# Tuning a minibinder against an Arthrobacter NUDIX hydrolase

The target is a NUDIX hydrolase from Arthrobacter, or possibly one domain of it. Its binding site combines strands bearing aromatic and aliphatic side chains with neighboring loops and several arginines.

Target sequence: MNMEGAGPELAYAWDGPPRLELWTQQVSHNGRSWRQHRLVADNGTPGVVVVGVHGGRFAMVEHWRPAAGRSFLEFPRGFGTPGAGPGRDAAERVLEDAARELREETGLAGTHFRLLGQVWADTSLLAGSASVVTADLCPADTLGPLDGEIDGLRWVDVEEFPRLMASGEIADALTLAAHAHWLAAR

Starting binder sequence: SRREREEQAQEILDDAVEIIKQYRENGGKVTLDGRELDFSDDDGEEKFAEFVFSMLAIARYLLLF

Modelled complex:
Amino acid sequence: MNMEGAGPELAYAWDGPPRLELWTQQVSHNGRSWRQHRLVADNGTPGVVVVGVHGGRFAMVEHWRPAAGRSFLEFPRGFGTPGAGPGRDAAERVLEDAARELREETGLAGTHFRLLGQVWADTSLLAGSASVVTADLCPADTLGPLDGEIDGLRWVDVEEFPRLMASGEIADALTLAAHAHWLAAR
Amino acid sequence: SRREREEQAQEILDDAVEIIKQYRENGGKVTLDGRELDFSDDDGEEKFAEFVFSMLAIARYLLLF
């Protein structure tokens, strides 16, 4: 839905990267009007969540989340890269972003990156989606210099994922949504 | 990187706390990243609240990933 035309206002912009903007605009729908807030990353560029698989196992990361006071077992993820040069399409950009996030979070390379679908983490506020991408991983590969975020790589048997959901070890919403896409696409 | 996003989010949150203090101390005028912002007008308190909400929402978004 395009909210322009009714005089949208930019409340705040953080230059990034990623550039993040919060917009407000009076909107009308089905005879009701209200002030709508929209949070936009890089002009709507989707984020990515990577479901990487090798030998019947997912590559996941353990991520400390202070707000909940515990660590969560999550699929690698991050913001996308805005804009591609001439001749590139959005789908190719998403797959490249997935490969980059996989490398940054796990140190792993992959092949056969495929877009599975999208998730909106918060439809009441976020304008953009996260794209769910699957890949076949190369677990022996070295990707060159790694940042300090490799700690916590965990290989999870794909058949154990439901048990880890039931026990509460896997409880991150974006991870659960990405797993659902992976299951549907098997 | 995840650590970079966490650091960025914390900076935004720290800035939000600082401009709330400035708002109260300076009659609705604040400085953020060398930029002067004036929220002393009739609608200034509401605009300032929305500005702070925007900063918090942005910091939360960074931490989502």
């Amino acid at each position: 839905m395009n909210m322009e035309g009714a005089g949208p206002e930019l409340a705040y912009a953080w230059d990034g990267p990623p550039r993040l903007e919060l917009w407000t605009q009076q909107v009308s729908h089905n005879g009701r009007s209200w002030r709508q807030h929209r949070l936009v990353a890089d002009n709507g560029t989707p984020g990515v969540v990577v479901v990487g698989v090798h030998g019947g196992r997912f590559a996941m990361v353990e991520h400390w989340r202070p707000a909940a006071g515990r660590s969560f077992l999550e699929f690698p993820r991050g913001f996308g890269t805005p804009g591609a040069g001439p001749g590139r399409d959005a789908a190719e950009r998403v797959l490249e972003d997935a490969a980059r996030e996989l490398r940054e979070e796990t140190g792993l390379a992959g092949t056969h990156f495929r877009l599975l679908g999208q998730v909106w983490a918060d439809t009441s506020l976020l304008a953009g989606s996260a794209s769910v991408v699957t890949a076949d991983l190369c677990p022996a590969d070295t990707l060159g210099p790694l940042d300090g975020e490799i700690d916590g790589l965990r290989w999870v048997d794909v058949e154990e994922f439901p048990r880890l959901m039931a026990s509460g070890e896997i409880a991150d919403a974006l991870t659960l949504a990405a797993h659902a896409h992976w299951l549907a696409a098997r | 990187s995840r650590r970079e996003r966490e650091e960025q989010a914390q900076e935004i949150l720290d800035d939000a706390v600082e401009i709330i203090k400035q708002y109260r101390e300076n009659g609705g005028k604040v400085t953020l990243d060398g930029r002067e912002l004036d929220f002393s007008d009739d609608d200034g308190e509401e605009k300032f609240a929305e500005f702070v909400f925007s900063m918090l929402a942005i910091a939360r978004y960074l931490l989502l990933f």

The binder has 65 residues. Its second helix runs across target Y12, L20, L22 and L39 and ends near target R77 and F79, while its first helix reaches target W14 and H63. Every structure described here, like every gain, loss or tie in binding, is computed rather than measured.

## Along the second helix

Computationally, the binder carrying S54->M + A57->F binds unfavorably compared with the starting design, which remains the current lead. Binder S54 rests against target Y12 and L22, and binder A57 just grazes target L22, L39 and L125. The variant cannot be placed reliably on the target. Two larger side chains may leave the helix too little room to settle, though neither mutation can be blamed alone.

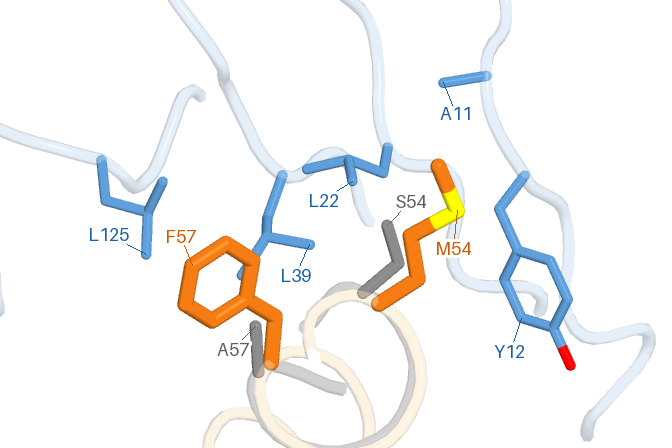
Binder S54->M + A57->F near target Y12, L22, L39 and L125, with old side chains in gray, new ones in orange and target residues in blue. These views use one predicted model apiece and draw its polar contacts as dashes; the text follows the consensus of the predictions, so the two can differ.

The complex between the target and the A57->I variant is predicted to be less tight than that of the current lead. Isoleucine presses against target L22, L39 and L125, which alanine only brushes, but binder L64 loses target L174. Binder R2 also gains a salt bridge to target E74 while approaching the like charges of target R65 and R77. The added bulk may shift the binder at a cost elsewhere, and A57 stays.

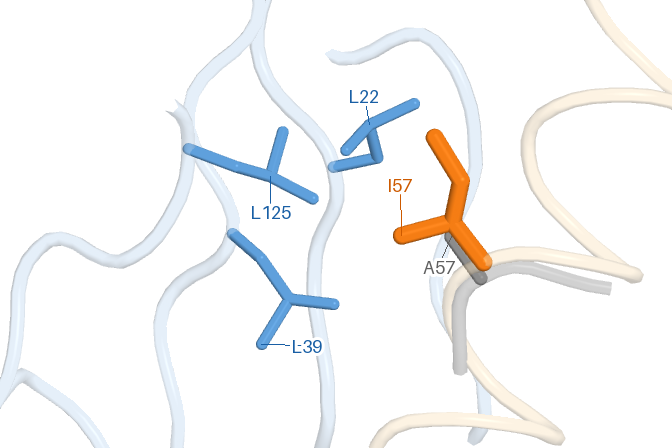
Binder A57->I beside target L22, L39 and L125.

Looking at L64->F, the computed binding verdict is neutral. Phenylalanine keeps leucine's backbone hydrogen bond to target R77 and its contact with target L174, adding a backbone hydrogen bond to target R65 and packing against target A121. Meanwhile binder I58 loses target W14 and binder Y61 loses target A41. These changes may cancel, and the current lead is unchanged.

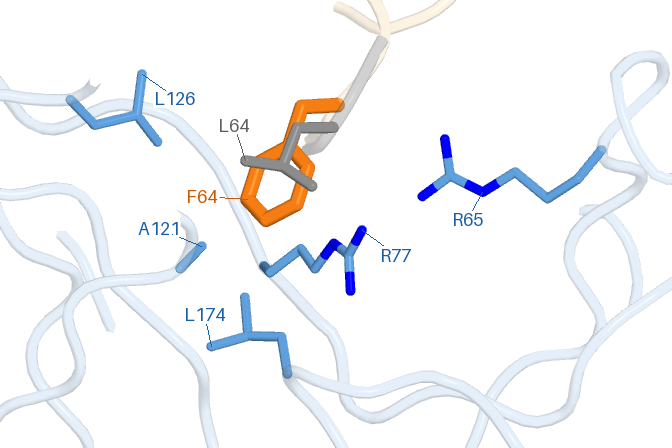
Binder L64->F among target R65, R77, A121 and L174.

With F51->L, binding to the target rises, per model. Both side chains lie against target Y12, so the visible differences are elsewhere. Binder Q8 gains hydrogen bonds to target W14 and the backbone of target P17, and binder R2 pairs with target E74, although binder L62 leaves W14. The smaller leucine may let the helices seat more comfortably. This variant becomes the current lead.

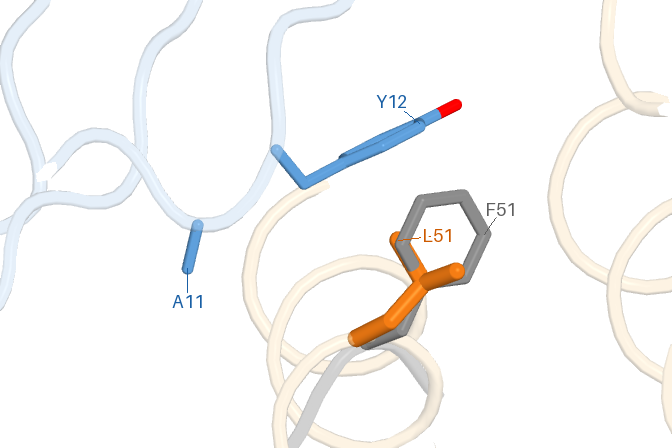
Binder F51->L next to target A11 and Y12.

## Around target Y12 and W14

Computationally, the binder carrying D33->R + S54->A binds favorably compared with the current lead. Binder D33, in a loop, has no lasting target contact, whereas arginine reaches target W14. Binder A54 keeps serine's contacts with target Y12 and L22 and adds target A11. Removing a hydroxyl plausibly suits this nonpolar patch, and arginine can lie well against an aromatic ring, but the two contributions cannot be separated. Both mutations carry forward.

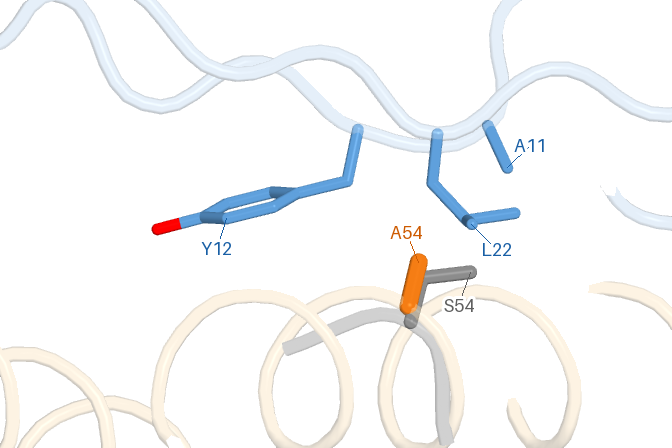
Binder S54->A facing target A11, Y12 and L22.

The modelled complex with the R33->K + R35->K + I58->V variant is about as tight as that of the current lead. Binder K33 gives up target W14, and binder position 35 has no steady partner on the target with either residue. Binder V58 holds target Y12, W14 and L20 but falls short of target E21 and L39, and binder Q8 loses its hydrogen bond to W14. The contacts do not explain why these losses cost so little. None of the mutations is kept.

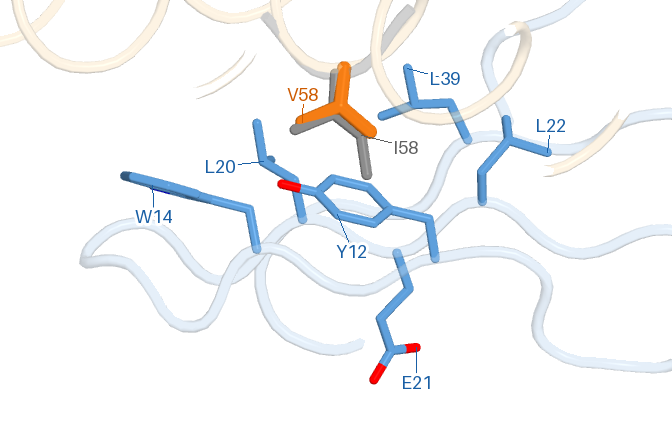
Binder I58->V with target Y12, W14, L20, E21 and L39.

## The binder's C-terminal end

Looking at L64->F on the current lead, the predicted binding verdict is favorable. As before, phenylalanine retains target R77 and L174 while adding packing with target A121 and a backbone hydrogen bond to target R65. This time binder I58 and Y61 lose nothing, although binder R2 gives up its salt bridge to target E105. The background now includes L51, R33 and A54, which may position the helix to accommodate the ring. F64 is carried forward, so a mutation that once tied can be worth retesting.

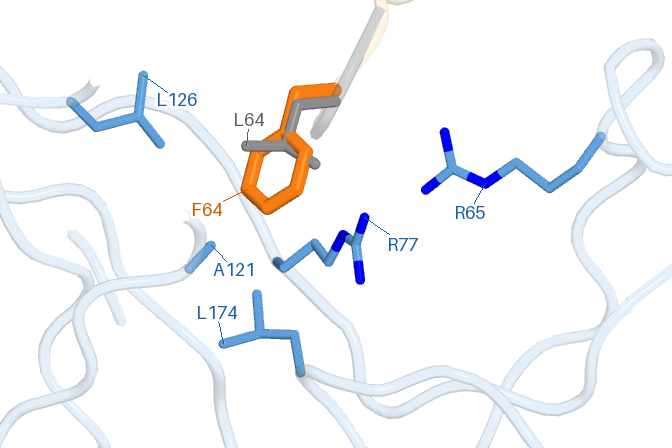
Binder L64->F surrounded by target R65, R77, A121, L126 and L174.

With F64->D, binding to the target drops, per model. Aspartate keeps the backbone hydrogen bonds and forms a salt bridge with target R77, but it abandons target A121 and L174. Neighboring binder F65 also loses target G47 and A130. Nonpolar packing appears to be worth more here than a charge pair, and F64 stays.

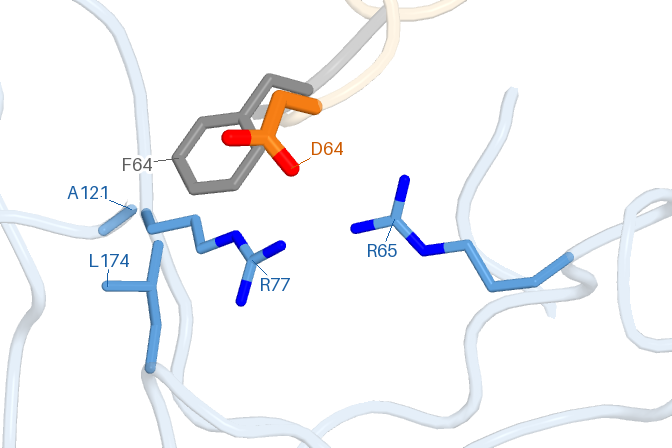
Binder F64->D near target R65, R77, A121 and L174.

## Polar and charged positions

Computationally, the binder carrying Q8->E binds unfavorably compared with the current lead. Glutamate still touches target W14, but the hydrogen bonds to W14 and the target P17 backbone disappear. Glutamine's amide can donate a hydrogen bond to a backbone carbonyl and a carboxylate cannot, which likely accounts for part of the loss. Q8 is retained.

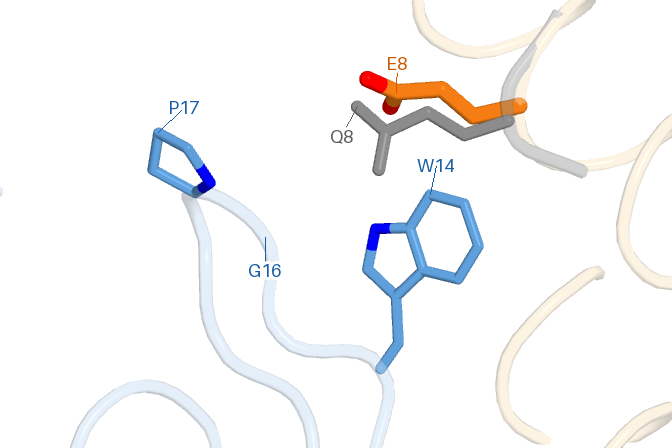
Binder Q8->E beside target W14, G16 and P17.

The complex between the target and the R5->K + E50->R variant is expected to be weaker than that of the current lead. Binder K5 keeps target F79 and adds target P18. Binder E50 has a salt bridge to target R35, a hydrogen bond to target H37 and contact with target T24. Arginine forfeits these and puts a positive charge beside target R35. That reversal is the likelier cause, though it is not tested alone, and both mutations are dropped.

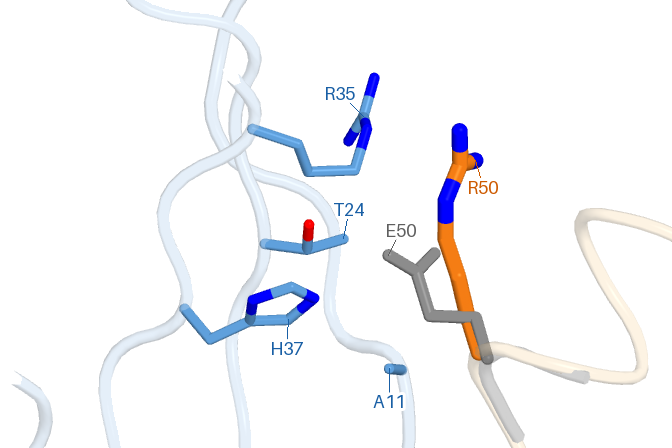
Binder E50->R with target T24, R35 and H37.

Looking at E6->R + D42->K + R60->N, the computed binding verdict is favorable. None of these binder positions holds a steady target contact in either the current lead or the variant, and binder R33 loses target W14. The contacts therefore do not explain the gain. The binder becomes more positive overall, so longer-range electrostatics could contribute, but no single mutation can take the credit. All three enter the current lead.

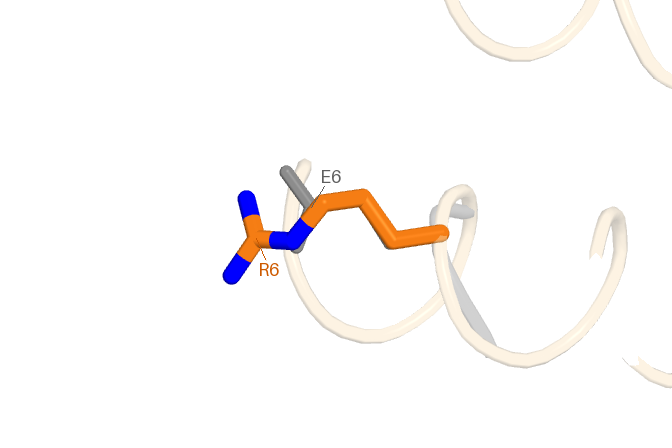
Binder E6->R, with no target residue close enough to be drawn.

## The nonpolar face and its rim

With I58->Y + F65->W, binding to the target drops sharply, per model. Binder I58 lies against target Y12, L20, E21 and L39. Tyrosine keeps only L20 of these, adding target W14 and a hydrogen bond to the target P18 backbone. Binder W65 retains target G47, R77, G78 and F79 and adds target A130. The second helix gains other contacts too, but in the first helix binder Q8 and E11 stop packing against W14 and binder I12 leaves Y12. The larger rings may tilt the binder, and neither is kept.

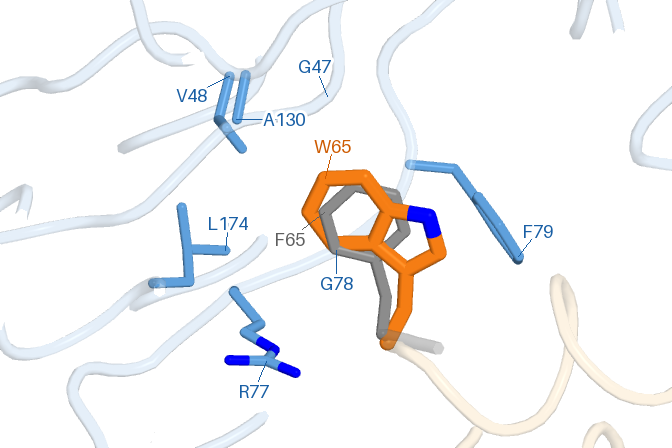
Binder F65->W among target G47, R77, G78, F79 and A130.

Computationally, the binder carrying E11->F + E46->Y + L51->W binds unfavorably compared with the current lead. Binder positions 11 and 51 still meet target W14 and Y12, respectively, and binder Y46 leans on target R35, which glutamate hardly reaches. However, binder I12 and L32 lose Y12, and binder I58 loses target L39. Crowding by tryptophan would fit the earlier preference for leucine over phenylalanine at 51, although the other mutations may contribute. The variant is set aside.

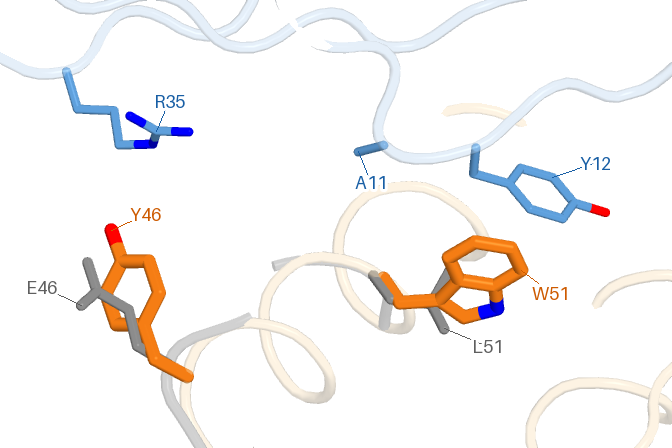
Binder L51->W + E46->Y near target A11, Y12 and R35.

The complex with the L51->M + Y61->F + L62->I variant is predicted to be far less tight than that of the current lead. Binder M51 stays on target Y12, and binder F61 keeps tyrosine's contacts with target L20, L39, F79 and L126. Binder I62 holds L20 but trades target P18 for W14. Elsewhere, binder E11, L32 and E50 lose target W14, Y12 and T24, respectively, and binder R2 pairs with target E74 while nearing the positive target R65 and R77. These scattered shifts do not clearly explain so large a drop from conservative mutations. The current lead stands.

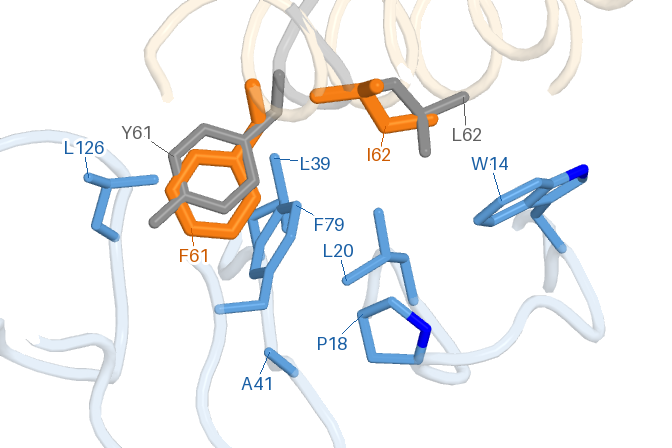
Binder Y61->F + L62->I with target W14, P18, L20, L39, F79 and L126.

Looking at I19->V + I58->V, the modelled binding verdict is neutral. Binder position 19 has no persistent target contact either way. Binder V58 again lets go of target E21 and L39 while holding target Y12 and L20, and binder R2 picks up target E149 and I150 but nears target R65. Both variants containing V58 tie, suggesting that isoleucine's extra reach is dispensable. Neither mutation is adopted.

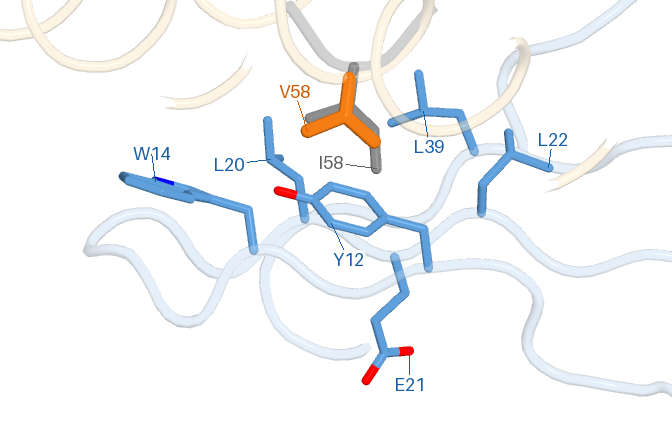
Binder I58->V facing target Y12, L20, E21 and L39.

With A54->L + F65->Q, predicted binding to the target falls steeply. In the current lead, binder A54 sits against target L22, and binder F65 nestles among target G47, R77, G78 and F79. The variant yields no dependable bound arrangement, so its contacts are unknown. Both variants with a bulky residue at 54 behave this way, which suggests limited space, though losing the terminal ring could matter as much. Both mutations are discarded.

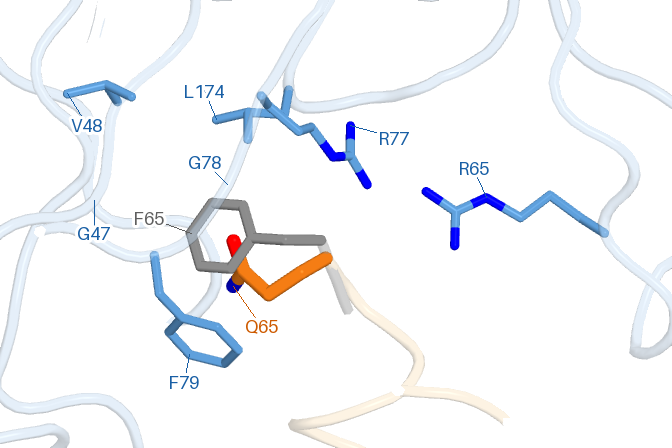
Binder F65->Q beside target G47, R77, G78 and F79.

Computationally, the binder carrying E11->Q binds comparably to the current lead. Both side chains rest against target W14, so this contact seems to depend little on charge. E11 stays.

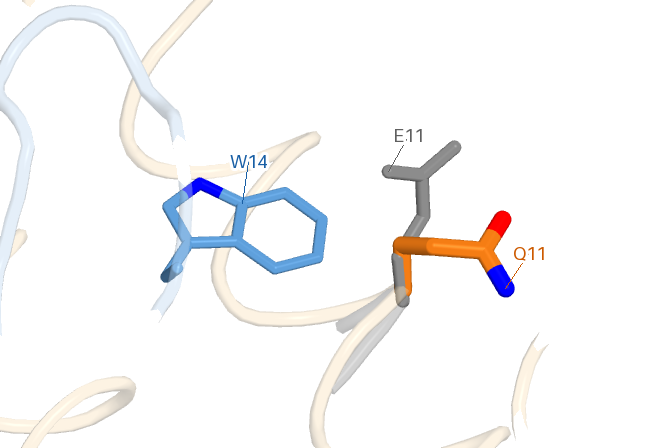
Binder E11->Q next to target W14.

## The whole interface

The best design overall carries E6->R + D33->R + D42->K + F51->L + S54->A + R60->N + L64->F. It is predicted to bind far better than the starting design, and its interface is modelled with confidence.

Final binder sequence: SRRERREQAQEILDDAVEIIKQYRENGGKVTLRGRELDFSDKDGEEKFAELVFAMLAIANYLLFF

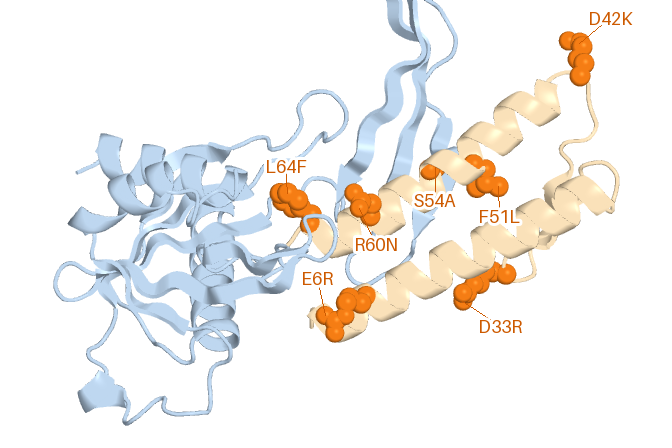
The final complex, with the target in pale blue, the binder in pale orange and side chains that differ from the start as orange spheres.

The predictions favor a closely fitted nonpolar helix across target Y12, L20, L22 and L39, with leucine at binder position 51, alanine at 54 and 57, and isoleucine or valine at 58. Binder Y61, L62 and F65 also carry the interface, and variants replacing them fare much worse in the models, though always alongside other mutations. In the final background, phenylalanine is favored at binder position 64, against target A121 and L174.

Around this face, the predictions favor glutamine at binder position 8 for hydrogen bonds to target W14 and P17, and probably an acidic side chain at 50 opposite target R35 and H37. Binder position 11 accepts glutamate or glutamine. The models argue against a carboxylate at 8 or 64 and added bulk at 57, and, less certainly, against a positive charge at 50 or larger side chains at 51, 54 and 58.